# Substitutions at an antibody interface with a CopC domain

The target was a CopC domain-containing protein from Burkholderiales.

Target sequence: MKSSRRYVLSMLFAAVAATGTAGAWAHATLQSSIPAKDAEVTAPKEVTLRFNEKLEAAFSSAKVINSNGKPVTAGKAALDATDPSVLKVPVQNLTPGKYTVQFGVVGHDGHRRKGEYSFTVK

Starting antibody Fv, with each chain numbered sequentially: VH: QVQLVQSGAEVKKPGASVKVSCKAFGYDFTDDIIHWVRQAPGQGLEWVGWIAVADNKKNYAQKFQGRVTMTRDTSISTAYMELSRLRSDDTAVYYCAREDPFVDGFEIWGQGTMVTVSS VL: DIQMTQSPSSVSASVGDRVTIACRASESIGSNLNWYQQRPGKAPQLLIYAGPALQSGVPSRFSGSGSGTDFTLTINSLQPEDFATYYCQQIHHLRWTFGGGTKLEIK

Modelled complex:
Amino acid sequence: MKSSRRYVLSMLFAAVAATGTAGAWAHATLQSSIPAKDAEVTAPKEVTLRFNEKLEAAFSSAKVINSNGKPVTAGKAALDATDPSVLKVPVQNLTPGKYTVQFGVVGHDGHRRKGEYSFTVK
Amino acid sequence: QVQLVQSGAEVKKPGASVKVSCKAFGYDFTDDIIHWVRQAPGQGLEWVGWIAVADNKKNYAQKFQGRVTMTRDTSISTAYMELSRLRSDDTAVYYCAREDPFVDGFEIWGQGTMVTVSS
Amino acid sequence: DIQMTQSPSSVSASVGDRVTIACRASESIGSNLNWYQQRPGKAPQLLIYAGPALQSGVPSRFSGSGSGTDFTLTINSLQPEDFATYYCQQIHHLRWTFGGGTKLEIK
């Protein structure tokens, strides 16, 4: 009899993903995410990106793509209503596999930052 | 199919105001950032400012602070730039240009609007 | 604001020539640089974006190079339609700034 244990929503952990050098960079930097970089999780309904500073909403966005390069975003990425350092991306219908989060953001200094990271759905 | 179409040429006297329109066609205007850039005859390109359509936030070059106002009307997919207290050195072609903050290299420019300021 | 210094301000060349145009930023902008071609009476047209990427429909005789503060636009084997003014633009900061332009004239 194969196990019918469903993957319980894993807790996730804030991981420091920022790699910039102190004092040489006055730019928005990714601090953590849910799911975290390289995490293995059950299918989330939302991806959350936390930055070290407030973002300019009009210039900041992200998307989530599957291993075939197709978007799985369920709606427009938006800043959290109460915390403008947090960018949220609704997603849907995530099957098991690897997913890439791509982001382009602007902080208070007006400088563009792009980055990406991955997580896996079990 | 995506384009920006600007209002026609204007001739103004010193001290007047001018309002230039920039209408978007062929896409959803709501998430645009519209920049305004001017070019005096025989001169280079000079950035005037931007307006973010979704939240109505704006940023103007210091040189134009207090004289320029950027607005938009989402019901007709149109952005506006108004420049007041015109001087002869405001004579220029005024361009609008759209920016998509996520898509590199996707910039669309309007055809330009000549504003002539003469006494 | 980020200052963009473009040189030369003008250049005379013949059809078939190779031309290079330089652009220097006052601070590092990574590869966040655009090049525009502007023909008389027309809006600027994007040639090169985000460093070396060619805009769709731009002939392969155009190329961009550089990163950080020093950038070059190269036109190989100049054609009659290439006689125009060329501008660099930084897109690193949301407050756009442009180089002063380089007018390319027929010799």
């Amino acid at each position: 009899m194969k196990s019918s244990r469903r993957y319980v929503l894993s807790m996730l952990f804030a991981a420091v993903a920022a790699t910039g050098t102190a004092g040489a960079w006055a730019h928005a930097t990714l601090q953590s995410s849910i799911p975290a970089k390289d995490a293995e999780v059950t299918a989330p309904k939302e991806v959350t990106l936390r930055f070290n500073e407030k973002l300019e909403a009009a210039f900041s966005s992200a998307k989530v793509i599957n291993s075939n390069g197709k978007p799985v975003t369920a709606g427009k990425a938006a800043l959290d209503a109460t915390d403008p350092s947090v960018l949220k991306v609704p997603v849907q219908n995530l099957t098991p596999g690897k997913y890439t989060v791509q982001f382009g953001v602007v902080g208070h200094d007006g400088h563009r930052r792009k980055g990406e990271y991955s997580f896996t759905v079990k | 199919q995506v384009q920006l179409v600007q209002s026609g040429a204007e001739v103004k006297k010193p001290g007047a105001s001018v309002k230039v329109s920039c209408k978007a066609f062929g896409y959803d205007f709501t998430d645009d950032i519209i920049h305004w850039v001017r070019q005096a005859p025989g001169q280079g390109l000079e950035w005037v400012g931007w307006i973010a359509v979704a939240d109505n936030k704006k940023n103007y070059a210091q040189k134009f602070q207090g004289r320029v106002t950027m607005t938009r009307d989402t019901s007709i997919s149109t952005a506006y730039m108004e420049l007041s207290r015109l001087r002869s050195d405001d004579t220029a072609v005024y361009y609008c240009a759209r920016e998509d903050p996520f898509v590199d290299g996707f910039e669309i420019w309007g055809q330009g609007t000549m504003v002539t300021v003469s006494s | 604001d980020i200052q963009m210094t473009q040189s030369p301000s003008s250049v005379s060349a013949s059809v078939g020539d190779r031309v290079t145009i330089a652009c220097r930023a006052s601070e590092s902008i990574g590869s966040n640089l655009n090049w525009y071609q502007q023909r008389p009476g027309k809006a600027p047209q994007l040639l090169i974006y985000a460093g070396p990427a060619l805009q769709s429909g731009v002939p392969s005789r155009f190329s961009g190079s550089g990163s950080g503060t020093d950038f070059t636009l190269t036109i190989n084997s100049l054609q009659p339609e290439d006689f125009a003014t060329y501008y660099c633009q930084q897109i690193h900061h949301l407050r756009w700034t442009f180089g002063g332009g380089t007018k390319l004239e027929i010799k």

All structures and binding effects described here were computed, and would need confirming by experiment.

## The heavy-chain loops and neighbouring CDR-L3

The first mutant combined heavy Ile33Val, heavy Phe102Tyr and light Leu94Gln. Ile33 had rested against target Phe59 and Phe102 against target Ser61, while Leu94 had covered target Phe59 and Val106 and shared a backbone hydrogen bond with Gly110. I judged the combination a predicted loser for binding. It could not be placed reliably on the target. A polar glutamine may have suited the hydrophobic patch poorly, but its effect was not isolated.

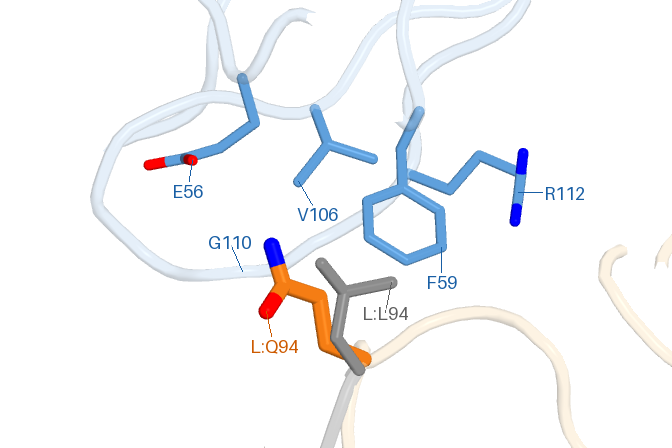
Light Leu94Gln near target Phe59, Val106 and Gly110, with the old side chain in gray, the new one in orange and target residues in blue. Each close-up shows one of several predicted models, with close polar atoms joined by dashes; the text goes by what most predictions agree on, which may be fewer bonds.

Heavy Phe102Trp altered only the ring lying against target Ser61. The computed verdict was a probable improvement, and this mutant became the working design. The pose shifted, and the tryptophan met target Ala62, Lys63, Gln102 and Phe103. Its larger ring probably helped by spanning more of the target's sheet.

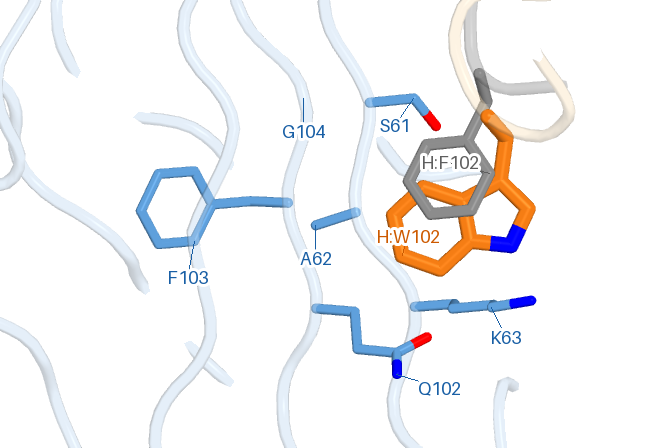
Heavy Phe102Trp beside target Ser61, Ala62, Lys63, Gln102 and Phe103.

Heavy Trp50Asp was paired with heavy Asp55Ser. Trp50 had pressed against target Phe59, whereas Asp55 had only grazed target Ala58. When introduced into the working design, the pair was predicted to impair binding severely. No dependable pose emerged, but putting a small, charged residue in place of an aromatic partner for Phe59 seemed the likelier cause.

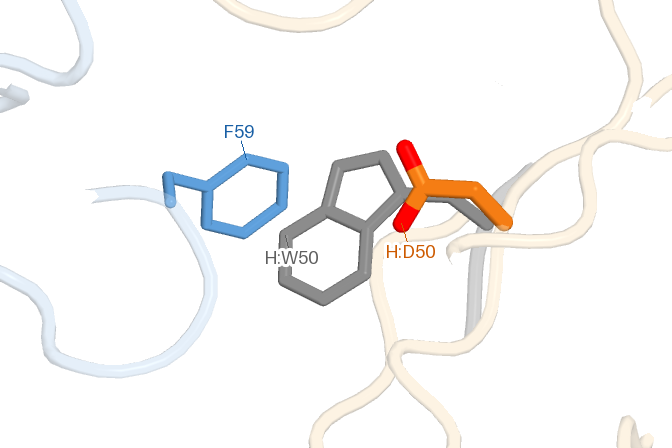
Heavy Trp50Asp near target Phe59, with the mutant laid onto the working design's pose.

Another mutant carried heavy Asp55Leu, heavy Asp104Leu and light His92Thr. Asp55 had brushed target Ala58, and Asp104 no longer held its initial salt bridge to target Lys114. His92 had leaned on target His111, with a backbone hydrogen bond to Arg112. In the predictions, this mutant performed far worse than the working design. Its placement was uncertain, so losing the ring beside His111 and losing two negative charges near a basic surface both remained possible explanations.

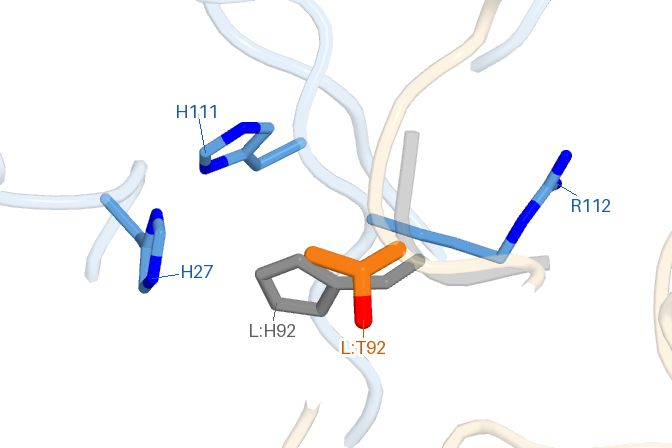
Light His92Thr near target His27, His111 and Arg112, superimposed on the working design's pose.

## The light chain along the target's basic strand

Light Gly30Asp and light His92Phe were introduced together. Gly30 had lacked a stable partner, while His92 had its contacts with target His111 and Arg112. I counted this pair a predicted winner for binding, and both substitutions were carried forward. In a shifted pose, Phe92 kept the histidine's contacts and added target Arg113, which Asp30 touched lightly. Heavy Ile33 also reached target Ala58. Broader ring packing and an acid near the arginine could each have contributed.

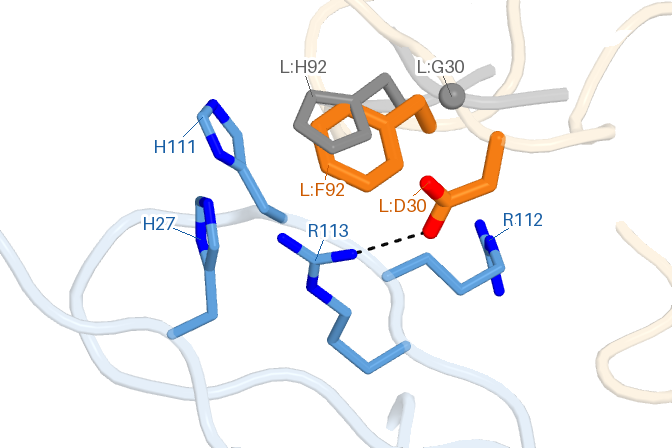
Light His92Phe and Gly30Asp with target His27, His111, Arg112 and Arg113.

Light Ser31Asp replaced a serine that had made no lasting contact with the target. For predicted binding it was a probable wash, and the serine stayed. The aspartate formed a salt bridge with target Lys114, but heavy Ile33 lost its contact with target Ala58. These changes may have cancelled, or the bridge may have barely repaid the cost of drawing two charges out of water.

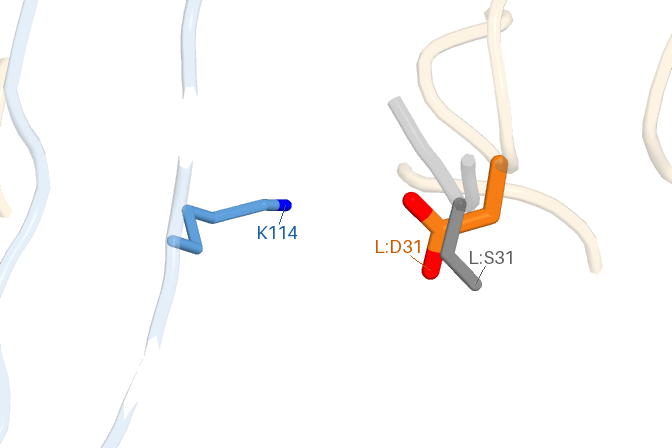
Light Ser31Asp beside target Lys114.

Heavy Glu99Leu, light Asn32Phe and light His93Ser changed three polar residues at once. Glu99 had touched target Phe59 and formed a salt bridge with Arg112, and Asn32 had hydrogen-bonded to target Lys114. His93 had bonded to the backbone of target Asp109 while lying against Gly110 and His111. Once introduced, the three improved computed binding and joined the working design.

Leu99 had no persistent contact, and Ser93 only skimmed target Gly110 and His111. Phe32, however, lay against target Arg112 and Lys114, and heavy Trp102 gained target Gly104. Arginine and lysine offer a ring both long hydrocarbon stems and cationic ends, so the new packing plausibly outweighed the lost polar bonds, although no single substitution could be credited.

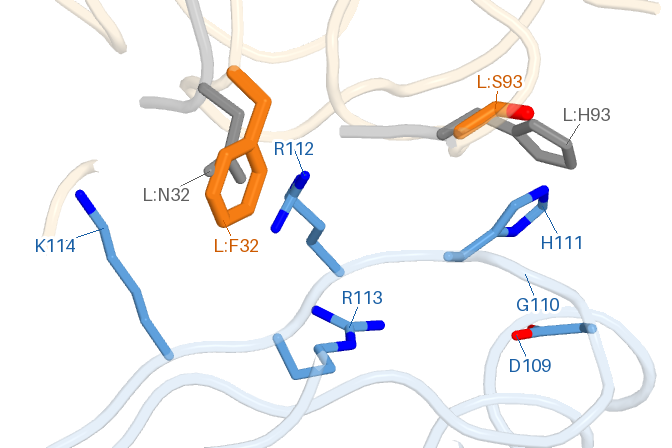
Light His93Ser and Asn32Phe along target residues Asp109 to Lys114.

## Light position 94 and the hydrophobic patch

Light Leu94Gly removed the side chain that had covered target Phe59, Val106 and Gly110. Against the target, this mutant was predicted to perform far worse than the working design. No reliable arrangement of the complex was found. Glycine presumably left the patch uncovered, and may also have loosened the backbone that bonded to Gly110.

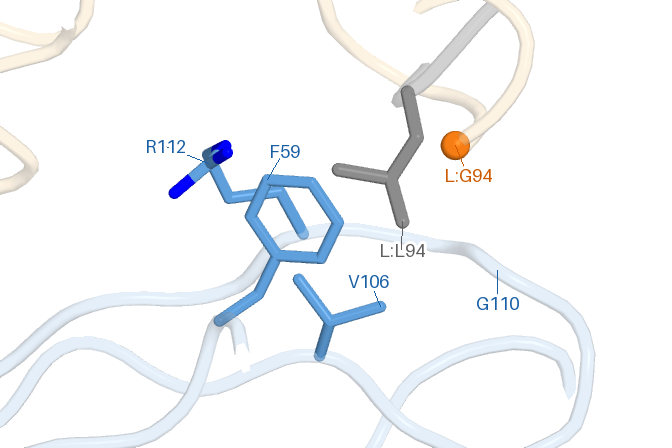
Light Leu94Gly with target Phe59, Val106, Gly110 and Arg112.

Light Leu94Phe exchanged the same leucine, on the same patch, for an aromatic residue. I called it a winner for predicted binding, and it was retained. The phenylalanine preserved the leucine's contacts, including the backbone bond, and extended to target Glu56. The larger hydrophobic side chain apparently filled the site more completely.

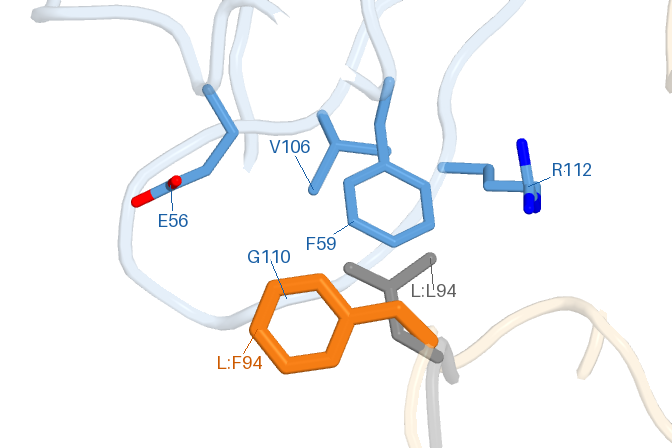
Light Leu94Phe with target Glu56, Phe59, Val106 and Gly110.

Heavy Lys57Ala, light Ser31Arg and light Phe94Thr followed. Lys57 had formed a salt bridge with target Glu56, Ser31 had just reached target Lys114, and Phe94 had occupied the patch. The modelled result was a probable impairment, and the set was dropped. Neither Ala57 nor Arg31 engaged the target consistently. Thr94 kept target Phe59, Val106 and the backbone bond, but no longer packed against Glu56 or Gly110. The reduced coverage, the missing bridge and a positive charge near Lys114 could all have mattered.

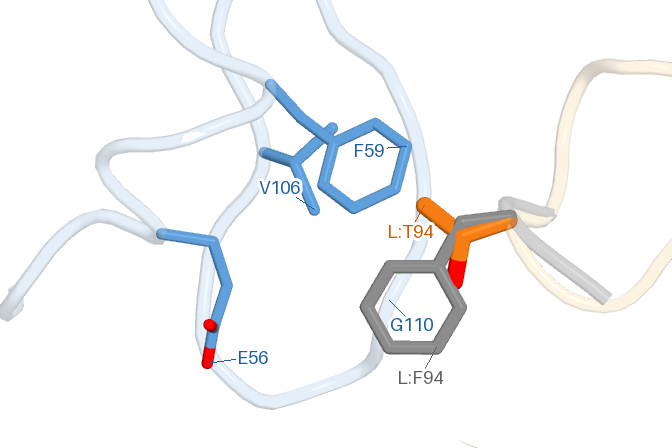
Light Phe94Thr with target Glu56, Phe59, Val106 and Gly110.

## The rim and the contacts it surrounds

Heavy Asp104Ser changed an aspartate that had no regular partner on the target. When introduced alone, it impaired predicted binding. The serine had no partner either, so the contacts did not explain the result. The acid may have supported the loop's shape or attracted the basic strand from a distance.

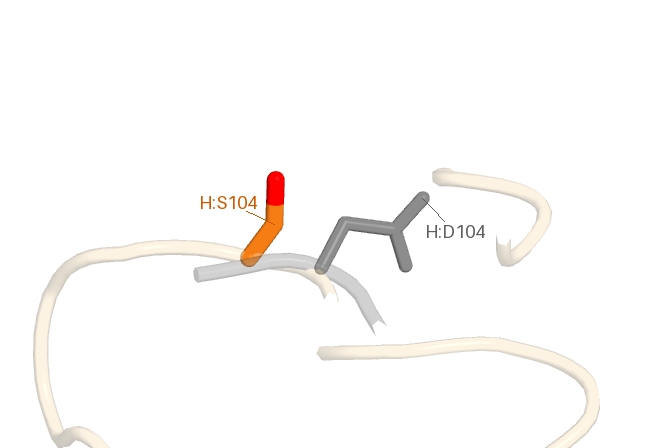
Heavy Asp104Ser, with no target residue near enough to be drawn.

Heavy Ile33Arg and heavy Ala52Val were combined with light Phe32His. Ile33 had rested on target Ala58 and Phe59, Ala52 had grazed Ala58, and Phe32 had lain against target Arg112 and Lys114. This mutant's computed binding fell far below that of the working design. Without a trustworthy pose, I could only infer that larger side chains crowded Ala58, or that the more polar histidine suited the basic residues less well.

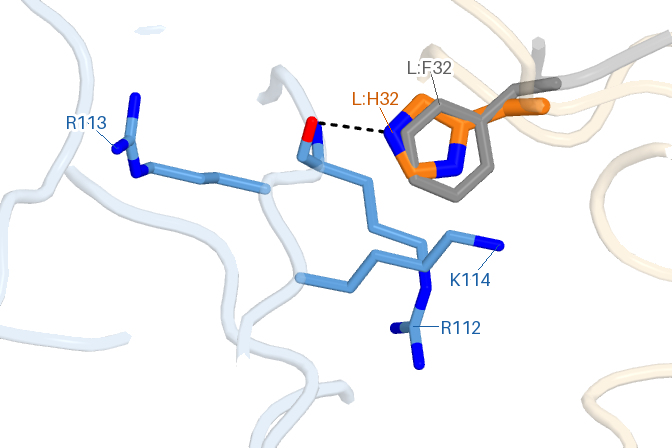
Light Phe32His beside target Arg112, Arg113 and Lys114.

Heavy Asp28Thr accompanied light Phe92Tyr and light Phe94Leu. Asp28 had made no sustained contact, Phe92 had lain along target His111 to Arg113, and Phe94 had spanned the patch as far as target Glu56. I rated the combination a loser for expected binding. Tyr92 added hydrogen bonds to target His111 and Arg113, and light Phe32 reached Arg113, but Leu94 gave up packing against Glu56 and Gly110. Given the earlier direct comparison of leucine and phenylalanine, the reversion was the likeliest cause.

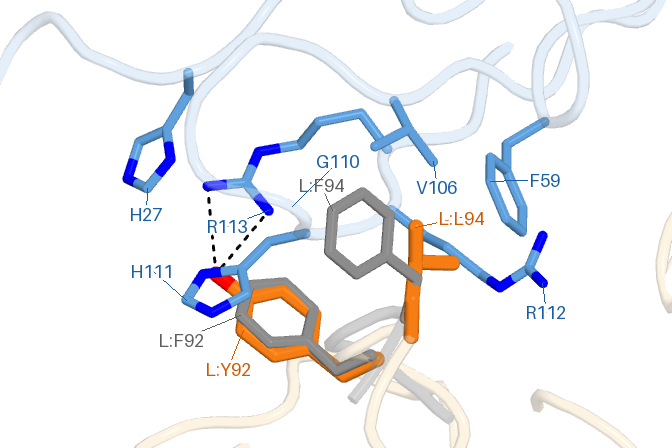
Light Phe92Tyr and Phe94Leu with target Phe59, Val106, His111 and Arg113.

Heavy Ile33Val, light Ser31Asp and light Pro52Ser were then tested together. Ile33 had contacted target Ala58 and Phe59, Ser31 had brushed target Lys114, and Pro52 had no settled contact. The prediction was a probable improvement, and all three were kept. Val33 held both contacts, Asp31 formed a salt bridge with Lys114, and Ser52 remained unengaged. Unlike in the earlier Ser31Asp mutant, the bridge now coexisted with packing against Ala58. That may have helped, although the background had also changed and the individual contributions were not separated.

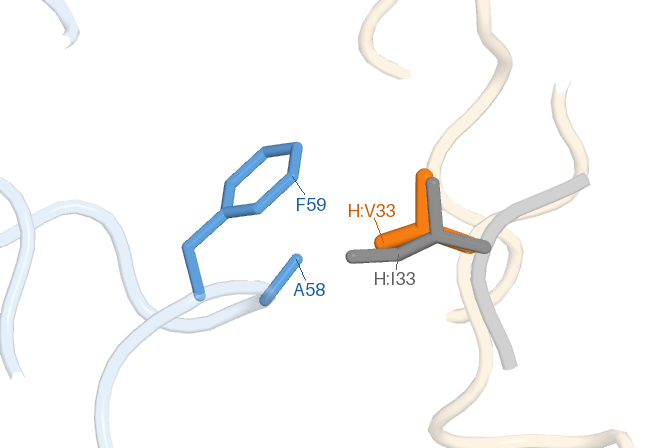
Heavy Ile33Val beside target Ala58 and Phe59.

## The interface as a whole

The best design was predicted to bind far better than the starting antibody, and its interface was modelled with confidence. It carried heavy Ile33Val, Glu99Leu and Phe102Trp, with light Gly30Asp, Ser31Asp, Asn32Phe, Pro52Ser, His92Phe, His93Ser and Leu94Phe.

Final sequence: VH: QVQLVQSGAEVKKPGASVKVSCKAFGYDFTDDVIHWVRQAPGQGLEWVGWIAVADNKKNYAQKFQGRVTMTRDTSISTAYMELSRLRSDDTAVYYCARLDPWVDGFEIWGQGTMVTVSS VL: DIQMTQSPSSVSASVGDRVTIACRASESIDDFLNWYQQRPGKAPQLLIYAGSALQSGVPSRFSGSGSGTDFTLTINSLQPEDFATYYCQQIFSFRWTFGGGTKLEIK

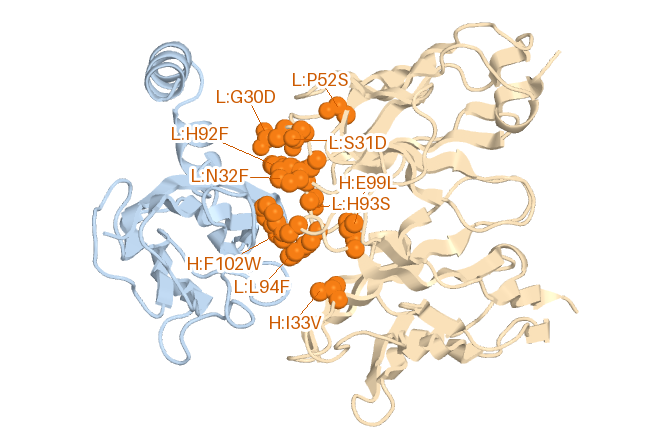
The final complex, with the target in pale blue, the binder in pale orange and side chains that differ from the start as orange spheres.

The predictions favored large aromatic side chains, most clearly phenylalanine at light 94, over target Phe59 and Val106, and tryptophan at heavy 102, over target Ser61, Phe103 and Gly104. Heavy Trp50 and an aliphatic residue at heavy 33 completed the cover around Phe59. Along the basic strand, the preferred designs set light Phe92 against target His111 and light Phe32 against target Arg112 and Lys114, while the backbone of light 91, 92 and 94 hydrogen-bonded to target Arg112 and Gly110.

Around this core, the favored design had complementary charges. Light Asp30 and Asp31 paired with target Arg113 and Lys114, heavy Asp28 and Asp31 with target Lys76, and heavy Lys57 with target Glu56. Heavy Asp104 was worth keeping even without a direct contact.

The predictions argued against small or polar residues at light 94. They also disfavored mutants that put a charge at heavy 33 or 50 or removed the ring at light 92, though those changes were tested only in combination. An added salt bridge or hydrogen bond did not guarantee better predicted binding, especially when packing was lost elsewhere.